Binder design against a DUF6036 domain-containing protein

The target was a DUF6036 domain-containing protein from Xanthomonadales, and the sequence used may represent just one domain of it. Its binding site combined loops, including the N-terminus, with neighbouring parts of helices and strands. The binder was a 70-residue miniprotein. All structures and binding effects described here came from computation, and none was measured.

Target sequence: MAFNLREIFRTLADAKVDYVVVGGLAVILHGYLRATADLDLAIGLSPDNARRGMASLAAIGLRPRLPVTLEDFADPAKRAEWRDNRNMLVFPLWDPSNPLRSIDVFIDEPIAFEQLFQNAVTKEVDGVPVRVASIPHLIEMKRRAGRARDIEDIDKLQQIFEAGSDE

Starting binder sequence: MSPVEKMRAKLDALLAKLQAAQKEPNPDVEALGREMDRLVEEGKRVMSPDEQELLDEYVMAFEAFKAMQQ

Structure prediction before any mutation:
Amino acid sequence: MAFNLREIFRTLADAKVDYVVVGGLAVILHGYLRATADLDLAIGLSPDNARRGMASLAAIGLRPRLPVTLEDFADPAKRAEWRDNRNMLVFPLWDPSNPLRSIDVFIDEPIAFEQLFQNAVTKEVDGVPVRVASIPHLIEMKRRAGRARDIEDIDKLQQIFEAGSDE
Amino acid sequence: MSPVEKMRAKLDALLAKLQAAQKEPNPDVEALGREMDRLVEEGKRVMSPDEQELLDEYVMAFEAFKAMQQ
Repeated sequence: MAFNLREIFRTLADAKVDYVVVGGLAVILHGYLRATADLDLAIGLSPDNARRGMASLAAIGLRPRLPVTLEDFADPAKRAEWRDNRNMLVFPLWDPSNPLRSIDVFIDEPIAFEQLFQNAVTKEVDGVPVRVASIPHLIEMKRRAGRARDIEDIDKLQQIFEAGSDE
Repeated sequence: MSPVEKMRAKLDALLAKLQAAQKEPNPDVEALGREMDRLVEEGKRVMSPDEQELLDEYVMAFEAFKAMQQ
């Protein structure tokens, strides 16, 4: 199979990486099951957390898709160069032996990571606690992206949020 | 319909079954998994390698469904 979700989240948990799941998988984990291509992560970008995050993902076979290093990702100056001079929004990782296993890690977040993390909710995924972006944050991120598929995601997320608010 | 369009329709129908199963207290996850496996095998036979990326989007949704069933 292309992905083992338990393996990914267990390796991040074992390395004590601060992260938040965003994008399509986050929508699914809030209760709207739909087809999705990628696993999208925001991670804490302190040098130590970024190194642990990259090392843990490399340990399960993921490598940068771009001709850069995992150390480059942990370097704030390199990330700023990529963001400012090359318009990079994400740092793509993939498994060269199984290219369908890919993860996009945000280089710069539209919402500060500390806010994403503090407001994140915990969902259980195959026995592993997983940090997932709050519904309000997901809606904000999708409104900024403005893609056609984001309209349906926003609608479903609003319905889920309103149902939980009635309690 | 083209082979890709026929496969997409079958995959969407299975996705709808998964969505309905989320509302059930004890869905037959193994039967749904066997149906997913059959569709993936069919897709590999009838779709080009580039088109086969579509299959992975549905497999990801199924893996998430399983993981949430605990």

The starting binder met the target with two helices. From helix 1, L15, L18, Q19 and Q22 gathered around target L33. Helix 3 lay along the target's L33 to A37 loop and also reached its N-terminus, I28, L29, L100 and D126. Each design was made from, and compared with, the best one so far, called the parent. Substitutions always refer to the binder.

The first design carried M60F, and its predicted binding was stronger. In helix 3, methionine had rested against target F3 and T36. Phenylalanine kept both and extended to target L25, D38 and L39, while binder A64 gained contact with target I28 and binder A67 stopped packing against target D126. The broad, rigid ring probably filled this largely hydrophobic patch better than the slender methionine. This design became the parent.

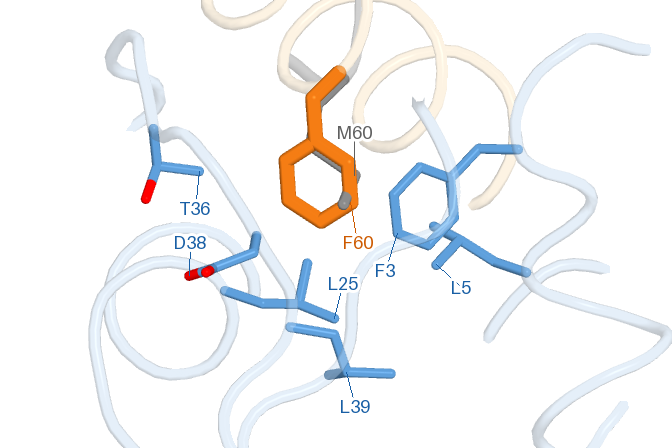
M60F, with the old side chain in gray, the new one in orange, and target F3, L5, L25, T36, D38 and L39 in blue. Here and below, any dashes link polar atoms that lie close in one sampled model; the text follows the consensus of the predictions, so the two can differ.

D56E left predicted binding essentially unchanged. Both acids, on helix 3, lay against target L100. The extra methylene found no new partner, and a leucine offers nothing to a negative charge at either length. The parent kept D56.

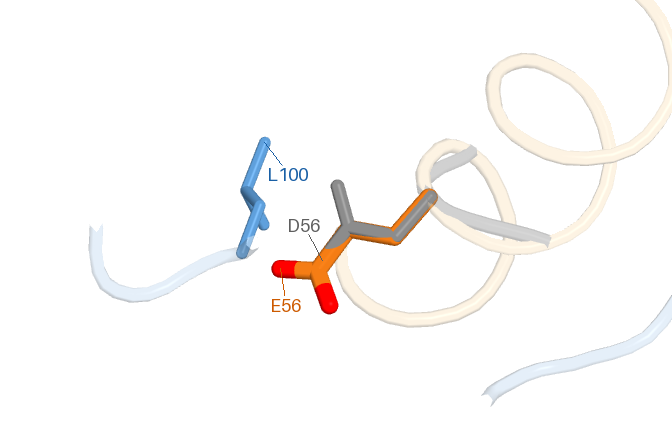
D56E beside target L100.

With E57I, predicted binding was reduced. Isoleucine touched target A35, T36 and A37 just as glutamate had, but the hydrogen bond between the backbones of binder residue 57 and target T36 disappeared. A bulky hydrophobic group may have suited this spot on helix 3 less well than a flexible, charged one. E57 stayed.

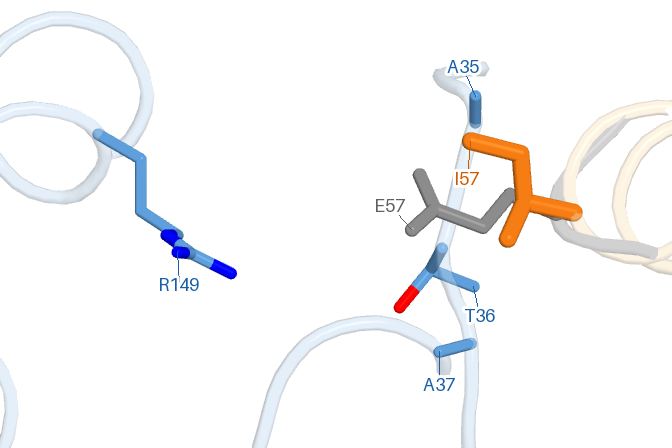
E57I with target A35, T36, A37 and R149.

The next design combined Q19R, D56Y and A61V, and predicted binding improved. On helix 1, arginine preserved glutamine's packing against target L33 and its hydrogen bond to that backbone, then added packing and a hydrogen bond with target Y32. On helix 3, tyrosine offered target L100 an aromatic ring in place of a charge. Valine settled against target I28, L33, R34 and A35, which alanine had only grazed. Binder Q22 also gained a hydrogen bond to the backbone of target G31, although binder L18 and A64 lost packing. This comparison could not apportion the benefit, and all three substitutions passed into the new parent.

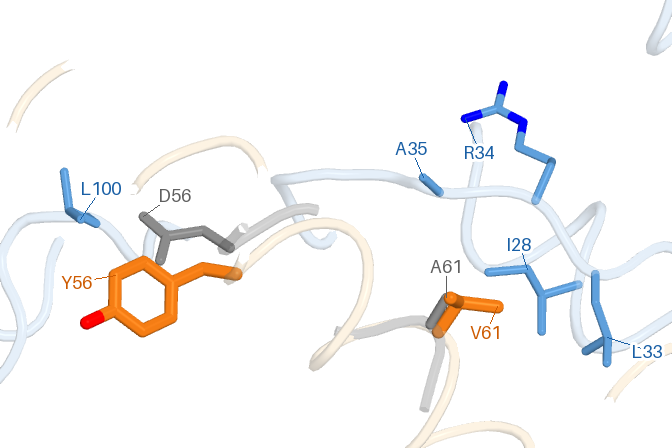
A61V and D56Y with target I28, L33, R34, A35 and L100.

L18R made predicted binding much weaker. The leucine, on helix 1, had only brushed target L33, and the arginine design could not be placed on the target with confidence. So light a contact hardly explained the loss. Leucine may have helped hold the binder's helices together, a job poorly suited to a charged residue. It was retained.

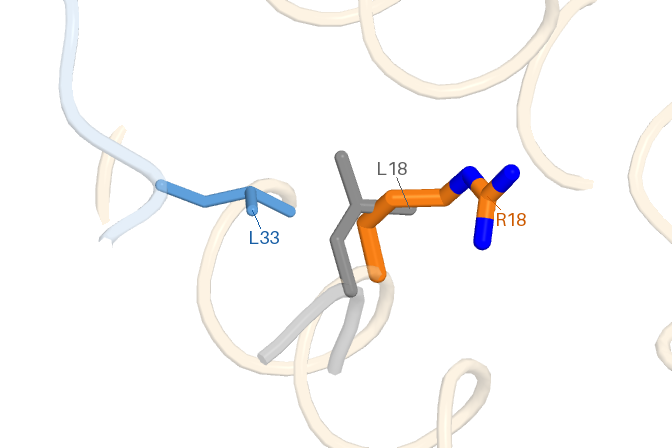
L18R near target L33.

Together, F60L, F65W and Q70F were predicted to be harmless but brought no gain. Leucine at 60 remained against target L5, T36 and D38 and touched F3, while giving up L25 and L39. Tryptophan at 65 leaned on target L33, as phenylalanine had. At the binder's C-terminus, F70 found no lasting partner, whereas glutamine had touched target D126. Elsewhere, backbone hydrogen bonds to target F3 and T36 appeared, and binder R19 lost target Y32. Leucine seemed tolerable at 60, though gains and losses may have cancelled. The parent stood.

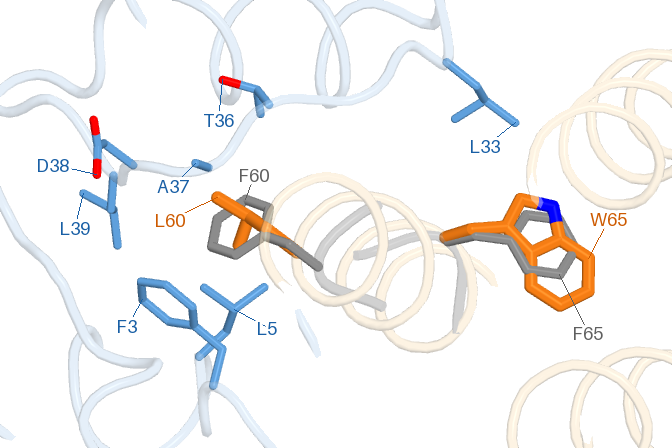
F60L and F65W with target F3, L5, L33, T36, A37, D38 and L39.

F60A was predicted to be harmful. The parent's ring had spanned target L5, L25, T36, D38 and L39, whereas alanine scarcely reached T36. A methyl group presumably left the hydrophobic patch uncovered, and F60 was kept.

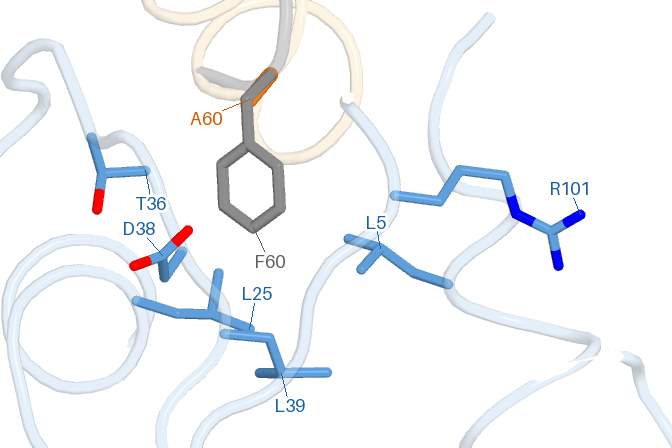
F60A with target L5, L25, T36, D38, L39 and R101.

Predicted binding fell sharply for the design with R19E, E57M and F60E. Glutamate at 19 still contacted target Y32 and L33 but lacked arginine's hydrogen bond to Y32. Methionine at 57 touched the same target loop residues as glutamate had. Glutamate at 60 abandoned the ring's contacts and only skimmed target A2 and F3. A carboxylate would be poorly suited to a patch of leucines beside target D38, making F60E a plausible cause, but its share was not isolated. None of the three was carried forward.

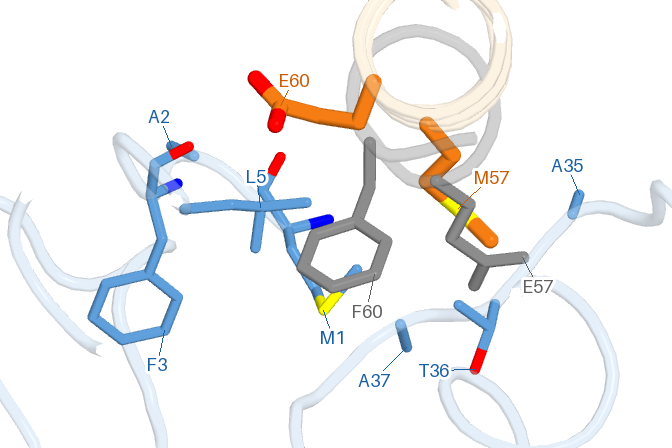
F60E and E57M with target M1, A2, F3, L5, A35, T36 and A37.

Q70N made no appreciable difference to predicted binding. The terminal glutamine had lain against target D126, and the shorter asparagine made only glancing contact with target E124, D126 and G127. Chain ends are often mobile, so this contact probably contributed little. Q70 remained.

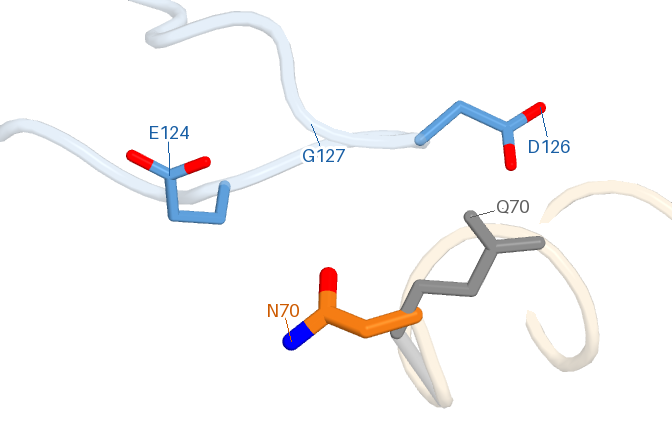
Q70N with target E124, D126 and G127.

A64L gave weaker predicted binding. From helix 3, alanine had sat just within reach of target L5, L25 and I28, and leucine packed against all of them. That looked like a good hydrophobic match, but binder F60 lost its contact with target L25. The two binder side chains may have competed for the same space, so that added bulk displaced useful packing. The parent kept alanine.

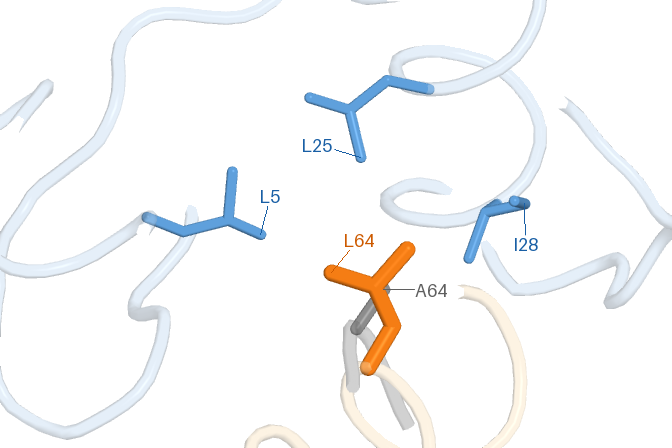
A64L with target L5, L25 and I28.

E57W also reduced predicted binding. Tryptophan touched target A35, T36 and A37, the same partners as glutamate, so the contacts did not explain the result. Taken with E57I, it suggested a preference for glutamate over large hydrophobic groups at this position. E57 was retained.

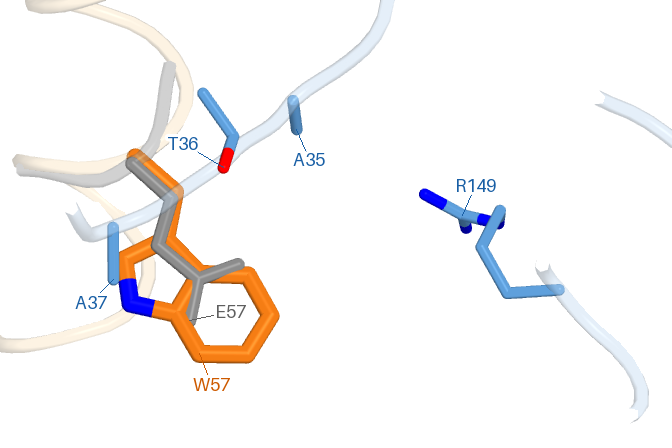
E57W with target A35, T36, A37 and R149.

M68F was predicted to be very harmful. Near the end of helix 3, both side chains packed against target I28 and L29, but with phenylalanine the backbone hydrogen bond between binder A67 and target D126 was lost. Methionine can bend to fit a surface, whereas the rigid ring may have pushed the helix end out of position. M68 stayed.

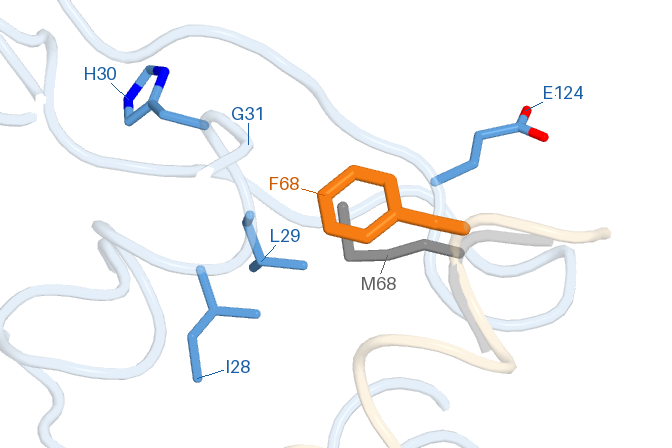
M68F with target I28, L29, H30, G31 and E124.

For Y56S, V61W and M68H together, predicted binding was far weaker. No reliable arrangement of the complex emerged, so the new contacts could not be read. Serine removed the ring next to target L100, tryptophan put much more bulk where valine had fitted against target I28 and the L33 to A35 loop, and histidine brought a polar ring to target I28 and L29. Any of these could have contributed, and all were discarded.

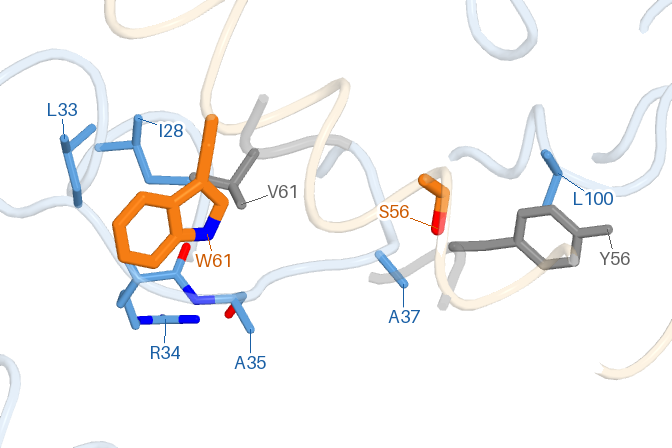
V61W and Y56S with target I28, L33, R34, A35, A37 and L100.

The reversion V61A left predicted binding about where it was. Alanine again made only faint contact with target I28, L33, R34 and A35, and binder Q22 lost its hydrogen bond to target G31. In return, binder L18 regained target L33, and binder E57 formed a backbone hydrogen bond with target T36 and a salt bridge with target R149, hinting at why an acid suited that position. Since valine was dispensable, the earlier three-substitution gain probably owed more to Q19R, D56Y or both. The parent continued with V61.

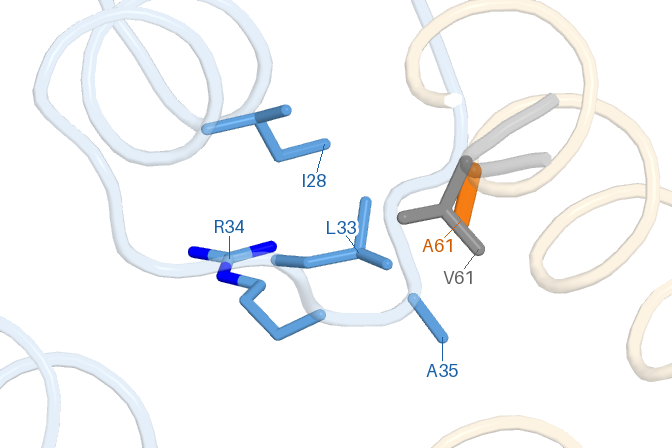
V61A with target I28, L33, R34 and A35.

Combining Y56R, E63D and M68R greatly reduced predicted binding. Arginine at 56 kept target L100 and added a salt bridge with target D38 and a hydrogen bond to the backbone of target A37. Aspartate at 63 traded glutamate's contact with target M1 for packing against A2 and a hydrogen bond to the F3 backbone. Arginine at 68 held on to target L29 but lost I28. The new polar contacts did not rescue the design. A charge beside those hydrophobic target residues may have been costly, consistent with the sensitivity seen for M68F, but M68R was not tested alone. The parent was unchanged.

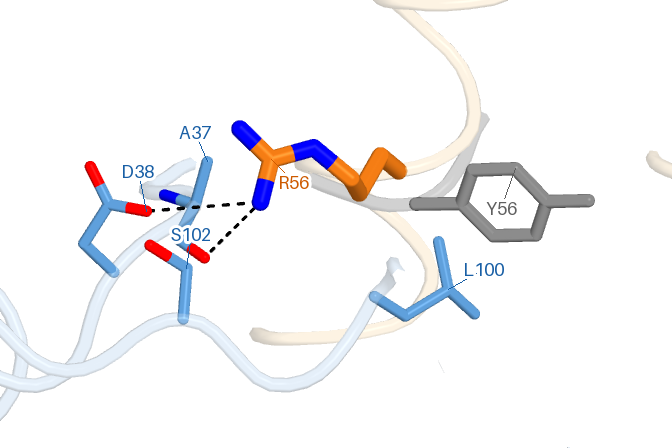
Y56R with target A37, D38, L100 and S102.

With Y58W, predicted binding was weaker. Either ring on helix 3 contacted only target A35, so the larger indole gained no partner. Binder E63 even acquired hydrogen bonds to the backbones of target F3 and N4, leaving the loss unexplained by the contacts. Y58 was kept.

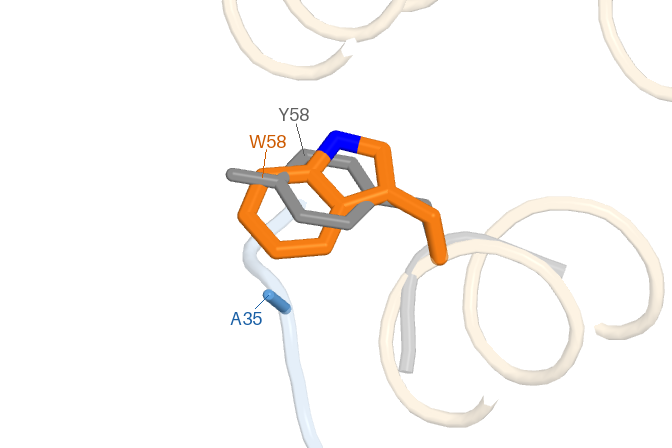
Y58W beside target A35.

F60T lowered predicted binding. Threonine retained target T36 but lost the ring's contacts with target L5, L25, D38 and L39. Like alanine, it was probably too short to reach the leucines, and F60 remained in the parent.

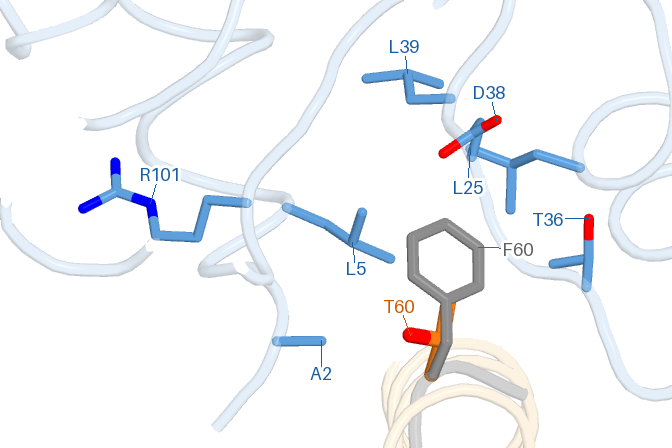
F60T with target A2, L5, L25, T36, D38, L39 and R101.

K66Y was predicted to be helpful. Lysine, late in helix 3, had made no persistent contact with the target, whereas tyrosine packed against target M1. Aromatic rings pair well with methionine, and this one may have steadied the target's N-terminus. Binder V59 also gained target F3, binder F60 reached target A37, and binder E57 recovered its backbone hydrogen bond with target T36, although binder L15 lost target R34. The substitution was carried forward.

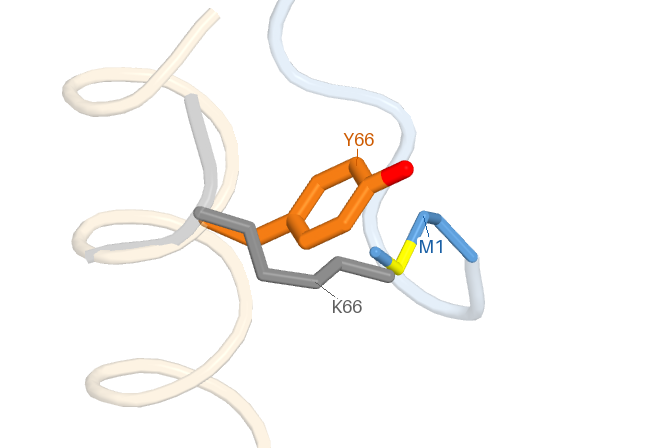
K66Y beside target M1.

That design was the best overall. It differed from the start by Q19R, D56Y, M60F, A61V and K66Y, had much stronger predicted binding, and its interface was modelled with confidence.

Final binder sequence: MSPVEKMRAKLDALLAKLRAAQKEPNPDVEALGREMDRLVEEGKRVMSPDEQELLYEYVFVFEAFYAMQQ

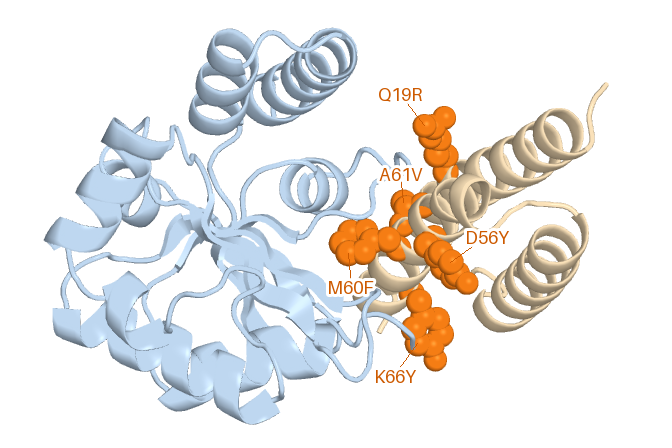
The final complex, with the target in pale blue, the binder in pale orange, and side chains that differ from the start as orange spheres.

Against this target, the predictions favored an interface built mainly on helix 3. Binder position 60 needed a large hydrophobic side chain for the patch around target F3, L5, L25 and T36. Phenylalanine did better than methionine, leucine appeared tolerable in combination, and alanine and threonine fell short. Position 68 favored flexible methionine against target I28 and L29, and position 66 favored tyrosine against target M1. Glutamate at 57 and tyrosine at 58 suited the target loop around A35, while small residues fitted between the larger ones: alanine at 64, and alanine or valine at 61. Arginine at 19, beside target L33, and tyrosine at 56, beside target L100, were favored as part of a group, with their separate contributions unresolved.

The predictions disfavored arginine in place of binder L18, bulky hydrophobic residues at 57, leucine at 64, tryptophan at 58 and phenylalanine at 68. Charges at 60 or 68 appeared only in combinations, but those fared very poorly. Overall, the modelled site favored hydrophobic side chains sized to the available space, with room left for backbone hydrogen bonds to target T36 and D126.